The binder covers a surface of an archaeal CRM domain-containing protein made up of a helix with exposed acidic side chains, a short loop, the neighboring beta strands and the C-terminal tail. It is a nanobody, and it meets this surface with its three variable loops (CDR1, CDR2 and CDR3) and part of its framework.

Target sequence: MLQQKEIQLGKKGITPEFIKDIENRLEKHRNITLKVGVLKSIRPEGKADVKKYADELVEKLGEKYTVKTLGFSIFLRKWRKARVPKE

Starting nanobody: QVQLVESGGGMVQPGGSLRLSCAASGFFSNPFRMSWVRRAPGKGPEWVSVIRLSGGSVSYADSVEGRFTISRDNAKNTLYLQMNSLKPEDTALYYCARLTLYWDEDDDEYWGQGTQVTVSS

A model of the two together, with the target as the first chain:
């Protein structure tokens, strides 16, 4: 039962194991949001570093995942549906 | 502002080929993905293919992999979808899109009006 689970991104960085862990957690439940806290020691440029990590995460997770940043945290969830504008 | 204009749709027999084009104007510095999305009659939207402009990496839906090829001509700001071995199930309105993967940045998503592909004998 993972309503809103938090994990930390630290000095090891975004490793294949980290990505696999995220994928596993998000595949268990379609509607959960995973919070990734970015440890202070790896964000000397503050929110700019957080944005870079968020970009790298979605690049490595692929098109089925979506992201949001808020403060020094990154929020991830599975893509729900492709949006197509109506006529 | 960003504009996307699709072309190349039409009617074709099963087994045939079509090449869709998407002419884009106005690009931004942020990382983004260009994609093709289709909507078949009576069905919801389906992602067909995506290309990352920064690295050239591509992905395809299982239903089209091996038959469709996405590509981009950066000099012409044009996205292509080469569709080979077409099946009746590929009949749909095909949209070109510039999509963000940041769910709270909706103003960075742009869509064309779509081009119809009809595969029938």
């Amino acid at each position: 039962m993972l309503q809103q689970k938090e994990i930390q991104l630290g000095k090891k960085g975004i490793t294949p194991e980290f990505i696999k862990d995220i994928e596993n957690r998000l595949e268990k439940h379609r509607n959960i949001t995973l919070k990734v806290g970015v440890l202070k020691s790896i964000r000397p440029e503050g929110k700019a570093d957080v944005k870079k990590y968020a970009d790298e995460l979605v690049e490595k997770l692929g098109e089925k995942y979506t992201v949001k940043t808020l403060g020094f945290s990154i929020f991830l969830r599975k893509w729900r549906k492709a949006r197509v504008p109506k006529e | 502002q960003v504009q996307l204009v699709e072309s190349g749709g039409g009617m074709v027999q099963p087994g045939g080929s079509l090449r869709l084009s998407c002419a884009a104007s106005g690009f931004f510095s942020n990382p983004f993905r260009m994609s093709w999305v289709r909507r078949a009659p009576g069905k919801g939207p389906e992602w067909v293919s995506v290309i990352r402009l920064s690295g050239g990496s591509v992905s395809y839906a299982d239903s089209v992999e091996g038959r469709f090829t996405i590509s981009r001509d950066n000099a012409k700001n044009t996205l292509y979808l080469q569709m080979n071995s077409l099946k009746p199930e590929d009949t749909a309105l095909y949209y070109c899109a510039r999509l963000t993967l940041y769910w709270d940045e909706d103003d960075d998503e742009y869509w064309g009006q779509g081009t119809q592909v009809t595969v029938s004998s």

All structures and binding changes described here are a model's predictions, not experimental observations. Residues are numbered sequentially along each chain, not by an antibody convention. Every mutation is made in the nanobody, and each mutant is built from and compared with the best design so far, the incumbent.

## Mutant 1: Tyr102 and Trp103

Changing tyrosine 102 to aspartate and tryptophan 103 to leucine weakens predicted binding. In the incumbent's CDR3, Tyr102 hydrogen-bonds to target Asp55, while Trp103 lies across the target's strands, touching Lys68, Phe75 and Arg77. The mutant cannot be placed reliably, but charge repulsion and lost aromatic surface are both plausible costs.

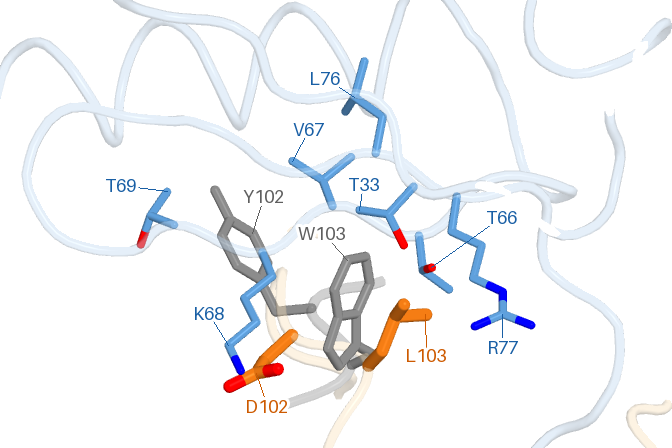
Tryptophan 103 to leucine and tyrosine 102 to aspartate, with old side chains gray, new ones orange, and target residues including Val67, Lys68 and Arg77 blue. In every panel, a dashed line is a polar contact in that particular model; the text counts only contacts that most of the models share.

## Mutant 2: Ser59 and Asp104

With serine 59 to histidine and aspartate 104 to tyrosine, the design scores below the incumbent. Ser59 in CDR2 only grazes target Glu63, and Asp104 in CDR3 rests against target Lys68. An acid may suit that lysine better, though no dependable structure emerges to check this.

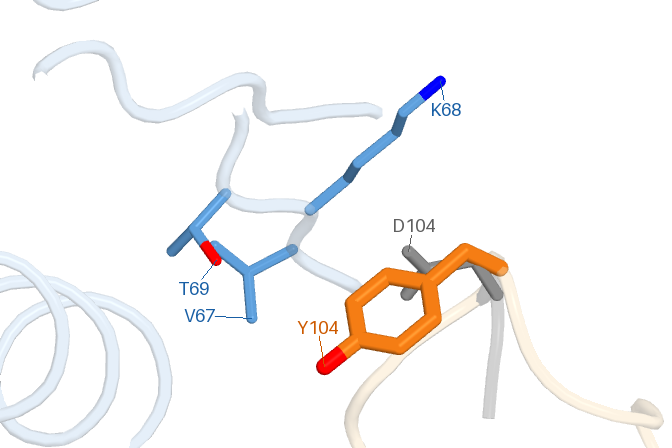
Aspartate 104 to tyrosine, beside target Val67, Lys68 and Thr69.

## Mutant 3: Arg52 and Trp103

Arginine 52 to methionine is paired with tryptophan 103 to leucine, and predicted affinity falls. Arg52 in CDR2 forms a salt bridge with target Glu59, which methionine cannot do, and leucine offers the strands less surface than tryptophan. The new binding geometry is uncertain, and either loss could be responsible.

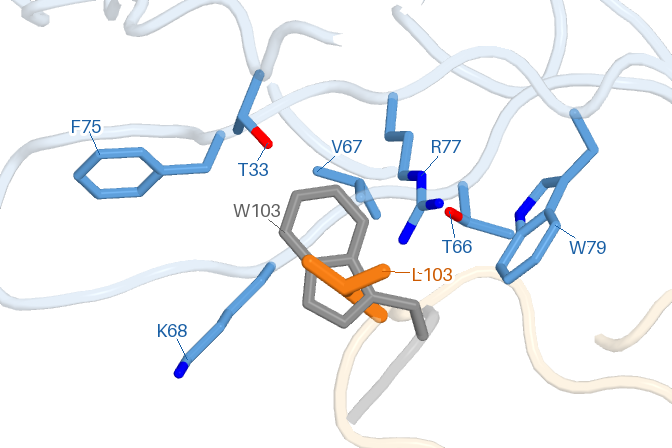
Tryptophan 103 to leucine, near target Lys68, Phe75, Arg77 and Trp79.

## Mutant 4: Arg33, Arg52 and Trp103

This mutant combines arginine 33 to glutamate, arginine 52 to asparagine and tryptophan 103 to lysine, and it underperforms in silico. Both original arginines pair with target Glu59. The new contacts are unresolved, but glutamate may repel that acid, and lysine seems ill suited to a site flanked by target Lys68 and Arg77.

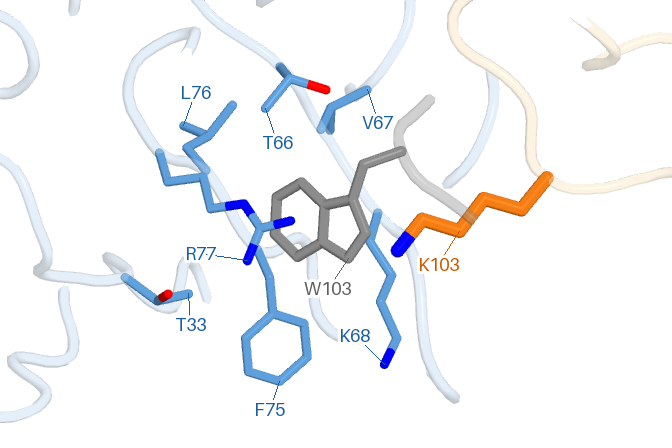
Tryptophan 103 to lysine, overlaid on the incumbent's pose near target Lys68, Phe75 and Arg77.

## Mutant 5: Leu101 and Asp104

After leucine 101 to glutamine and aspartate 104 to isoleucine, predicted binding is weaker. Leu101 in CDR3 touches target Val58 and pairs its backbone with target Val67. The model settles on no clear arrangement, perhaps because a polar group now faces valine while target Lys68 loses its acidic neighbor.

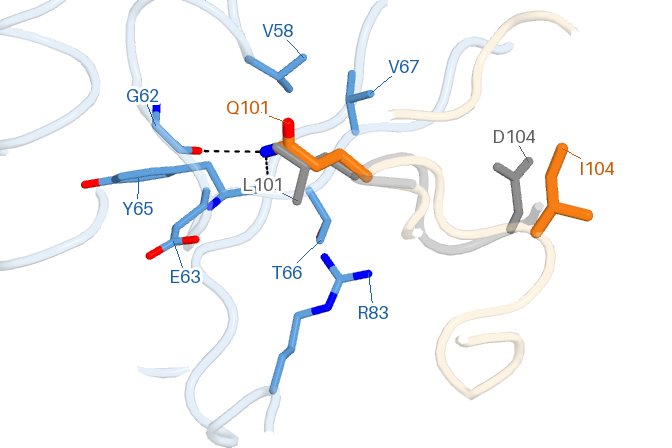
Leucine 101 to glutamine and aspartate 104 to isoleucine, with target Val58, Thr66 and Val67.

## Mutant 6: Arg33, Ser59 and Tyr102

Together, arginine 33 to glutamine, serine 59 to arginine and tyrosine 102 to serine score below the incumbent. They remove a salt bridge to target Glu59 and the ring that lies against target Lys51, Ala54 and Val67. Without a trustworthy pose, it is unknown whether the new arginine reaches target Glu63.

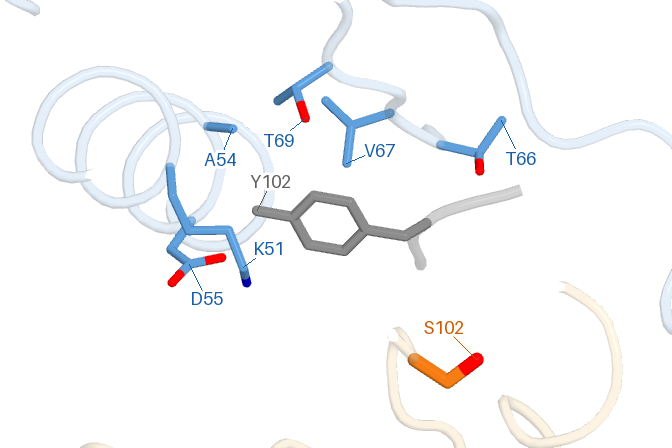
Tyrosine 102 to serine, overlaid on the incumbent's pose near target Lys51, Ala54 and Asp55.

## Mutant 7: Arg52 and Trp103

Mutating arginine 52 to histidine and tryptophan 103 to threonine lowers predicted affinity. The mutant's placement is doubtful. Histidine, shorter and mostly neutral, probably gives up the salt bridge to target Glu59, and threonine is unlikely to span the strands as tryptophan does.

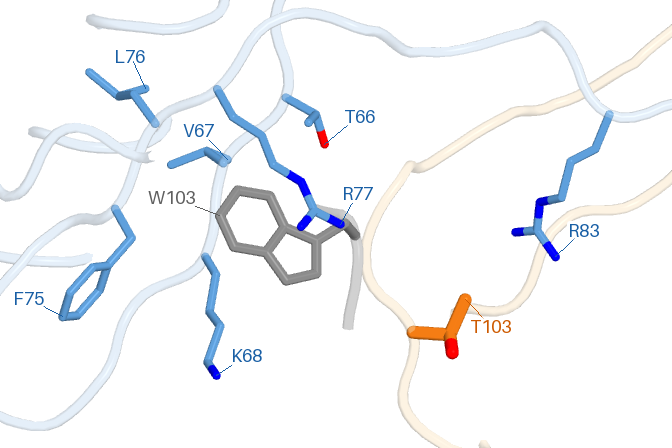
Tryptophan 103 to threonine, overlaid on the incumbent's pose near target Thr66, Lys68 and Phe75.

## Mutant 8: Arg33 and Val50

Arginine 33 to lysine with valine 50 to lysine underperforms in silico. Arg33 in CDR1 bonds to both target Glu59 and the backbone of target Val58, while Val50 in CDR2 sits against target Glu63. No reliable complex results, suggesting that positive charge alone does not satisfy this acidic patch.

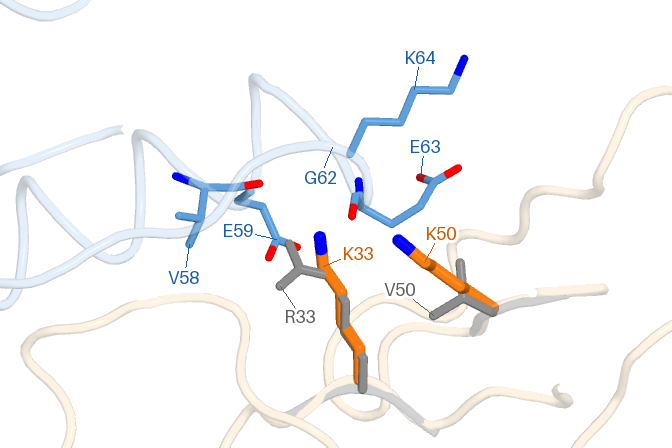
Arginine 33 to lysine and valine 50 to lysine, overlaid on the incumbent's pose near target Val58, Glu59 and Glu63.

## Mutant 9: Arg33 and Glu109

With arginine 33 to phenylalanine and glutamate 109 to isoleucine, predicted binding is stronger, and this mutant becomes the incumbent. Both mutations trade salt bridges for packing. Phe33 lies over target Glu59, Gly62 and Glu63, and Ile109 in CDR3 leans on target Arg83, the glutamate's former partner.

Elsewhere, binder Asn30 gains a hydrogen bond to target Lys51, and binder Val37 and Leu99 meet the tail, although CDR3 loses its backbone bonds to target Thr66. Exposed salt bridges often contribute little because water competes for the charges, so close packing may be worth more here. Neither mutation can be credited alone.

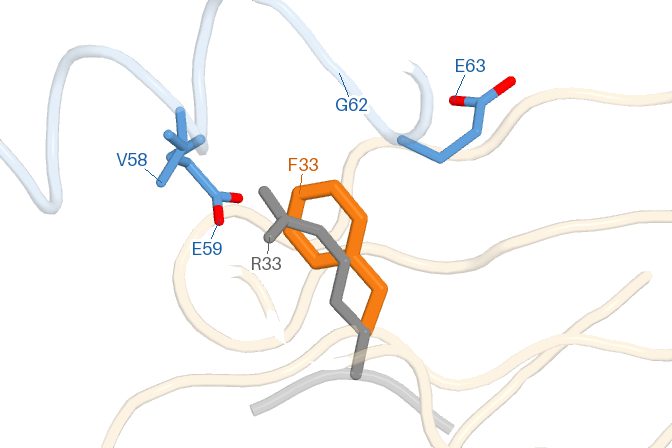
Arginine 33 to phenylalanine, beside target Val58, Glu59, Gly62 and Glu63.

## Mutant 10: Leu53 and Leu101

Leucine 53 to phenylalanine with leucine 101 to alanine scores above the incumbent, and both are carried forward. Leu53 in CDR2 hardly reaches target Glu59, whereas the backbones of binder Phe53 and Ser54 now hydrogen-bond to it. Ala101 keeps the contact with target Val58 and the backbone pairing with target Val67, and binder Phe33 now reaches Val58 too. The smaller side chain may let the loops settle closer, though its effect is not isolated.

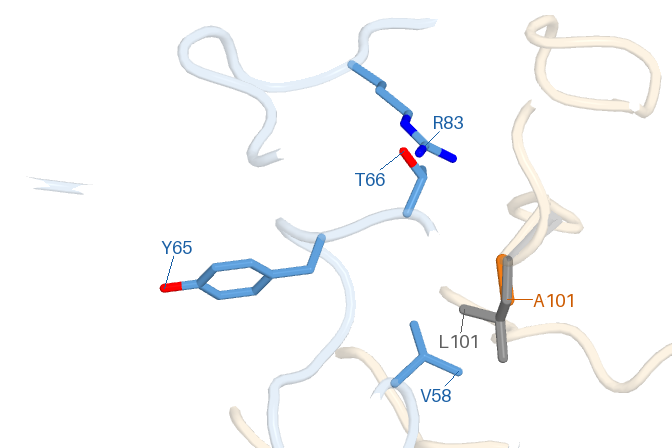
Leucine 101 to alanine, near target Val58, Tyr65 and Thr66.

## Mutant 11: Pro31, Arg52 and Tyr102

On changing proline 31 to asparagine, arginine 52 to tyrosine and tyrosine 102 to tryptophan, predicted affinity falls sharply. In the incumbent, Pro31 and Tyr102 contact target Asp55, and Arg52 bonds to the target backbone at Glu59 and Lys60. The new rings may fit poorly along this helix, but the modelled complex is too uncertain to tell.

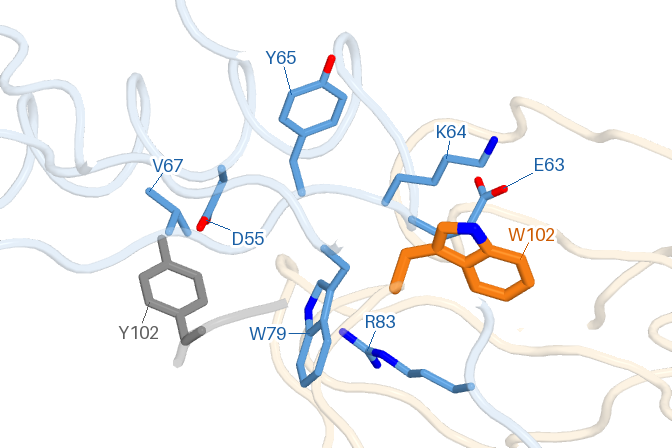
Tyrosine 102 to tryptophan, overlaid on the incumbent's pose with target Asp55, Tyr65 and Val67.

## Mutant 12: Pro31, Arg52 and Leu99

The combination of proline 31 to valine, arginine 52 to asparagine and leucine 99 to arginine outperforms the incumbent in silico and replaces it. Val31 in CDR1 gives up proline's contact with target Asp55 and finds no steady partner. Asn52 hydrogen-bonds to both the backbone and side chain of target Glu59. Arg99 in CDR3 turns leucine's simple contact with target Glu63 into a salt bridge, despite lying near the like charge of target Arg83.

The nanobody also shifts. Its framework Arg39 pairs with target Glu87 and its Ser59 bonds to target Glu63, while its Asn30 releases target Lys51. The gain may come from this broader rearrangement.

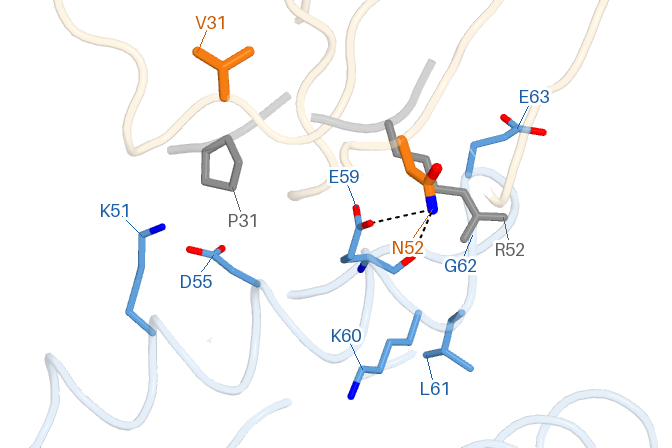
Arginine 52 to asparagine and proline 31 to valine, with target Asp55, Glu59 and Glu63.

## Mutant 13: Arg99 and Tyr102

Arginine 99 to isoleucine plus tyrosine 102 to phenylalanine makes predicted binding far weaker. The pair removes the charge that engages target Glu63 and the hydroxyl that can bond to target Asp55. One or both interactions probably matter, though there is no credible pose to inspect.

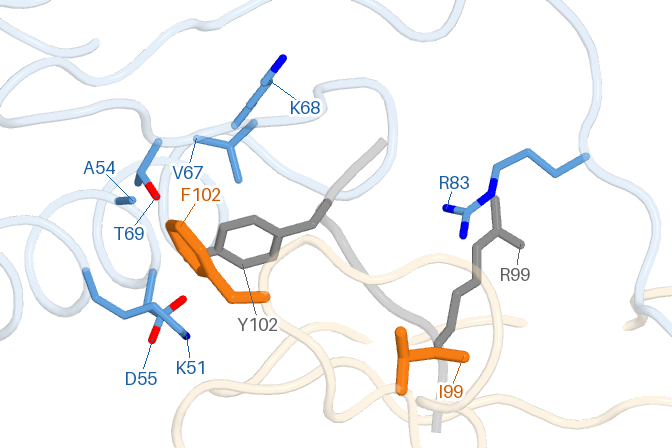
Tyrosine 102 to phenylalanine and arginine 99 to isoleucine, overlaid on the incumbent's pose with target Lys51, Asp55 and Arg83.

## Mutant 14: Phe32 and Phe53

A mutant carrying phenylalanine 32 to isoleucine and phenylalanine 53 to tryptophan scores below the incumbent. Phe32 in CDR1 has no stable target contact, whereas Ile32 touches target Asp55 and Glu59. Trp53 rests against that glutamate but loses the backbone hydrogen bond, and binder Asp104 leaves target Lys68. Covering acids without supplying polar partners may cost more than it gains.

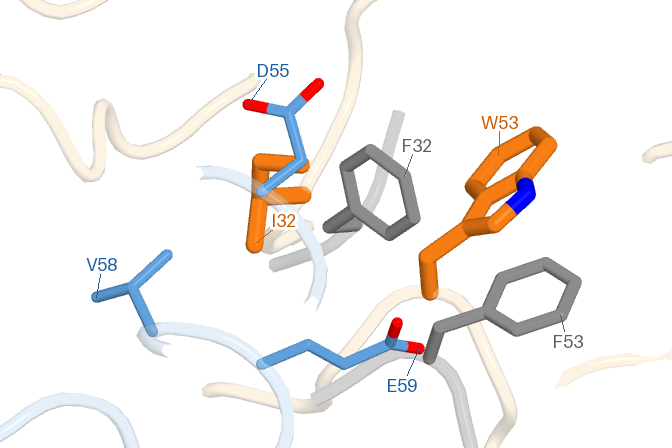
Phenylalanine 32 to isoleucine and phenylalanine 53 to tryptophan, beside target Asp55, Val58 and Glu59.

## Mutant 15: Ser54 and Ala101

With serine 54 to tyrosine and alanine 101 to histidine, the design underperforms in silico by a wide margin. His101 retains alanine's contacts, but Tyr54 lies against target Asp55 and Glu59 without serine's hydrogen bonds to the latter. Binder Asn52 and Phe53 also lose bonds to that glutamate, and binder Phe33 leaves target Val58. Added bulk at either site may displace CDR2, outweighing a new bond from binder Tyr102 to target Lys51.

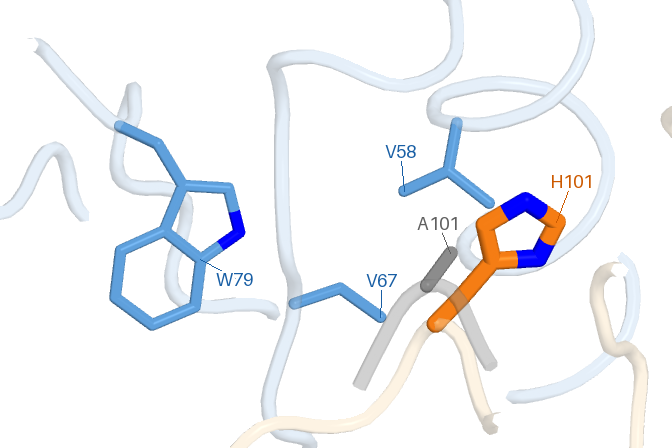
Alanine 101 to histidine, with target Val58, Val67 and Trp79.

## Mutant 16: Ser54 and Trp103

When serine 54 to tyrosine accompanies tryptophan 103 to leucine, predicted affinity falls steeply. The incumbent's Ser54 bonds to target Glu59, and its Trp103 covers the strands out to target Trp79. The mutant has no well-defined binding mode, possibly because both anchors are disturbed at once.

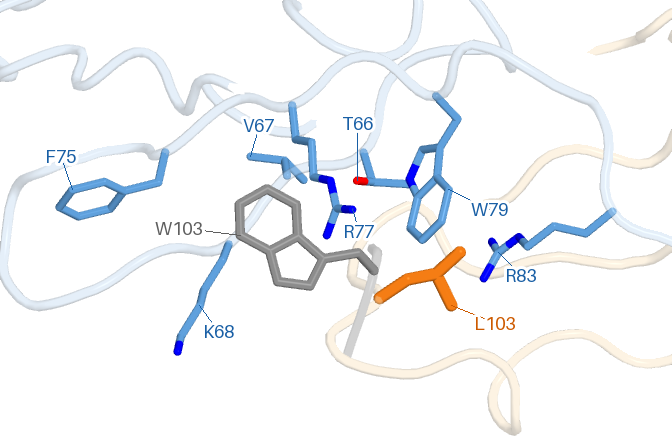
Tryptophan 103 to leucine, near target Lys68, Phe75, Arg77 and Trp79.

## What the target wants

The best design overall is mutant 12, whose predicted binding is far stronger than the starting nanobody's, although its interface is modelled with only moderate confidence. It carries Val31, Phe33, Asn52, Phe53, Arg99, Ala101 and Ile109.

Final nanobody: QVQLVESGGGMVQPGGSLRLSCAASGFFSNVFFMSWVRRAPGKGPEWVSVINFSGGSVSYADSVEGRFTISRDNAKNTLYLQMNSLKPEDTALYYCARRTAYWDEDDDIYWGQGTQVTVSS

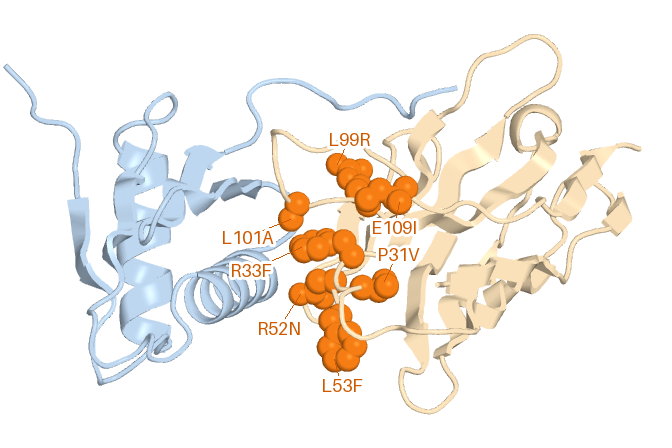
The final complex, with the target pale blue, the binder pale orange and side chains that differ from the start as orange spheres.

The predictions favor a CDR3 whose backbone pairs with the target strand at Thr66 and Val67. That loop presents a small Ala101 to target Val58, a hydrogen-bonding Tyr102 to target Asp55 and a broad Trp103 to the strands. At the helix end and adjoining loop, they favor binder Phe33 for packing, compact polar Asn52 and Ser54 around target Glu59, and binder Arg99 opposite target Glu63. The target's tail is held by hydrophobic framework residues, including Trp47 and Trp111, and by salt bridges from binder Arg39, Asp106 and Asp107.

Because every mutant changes several positions, these preferences are inferences. The predictions argue against replacing binder Tyr102 or Trp103, crowding positions 54 and 101, or adding positive charge merely because a patch is acidic. They favor close packing that preserves hydrogen bonds to the target's acids and strand edge.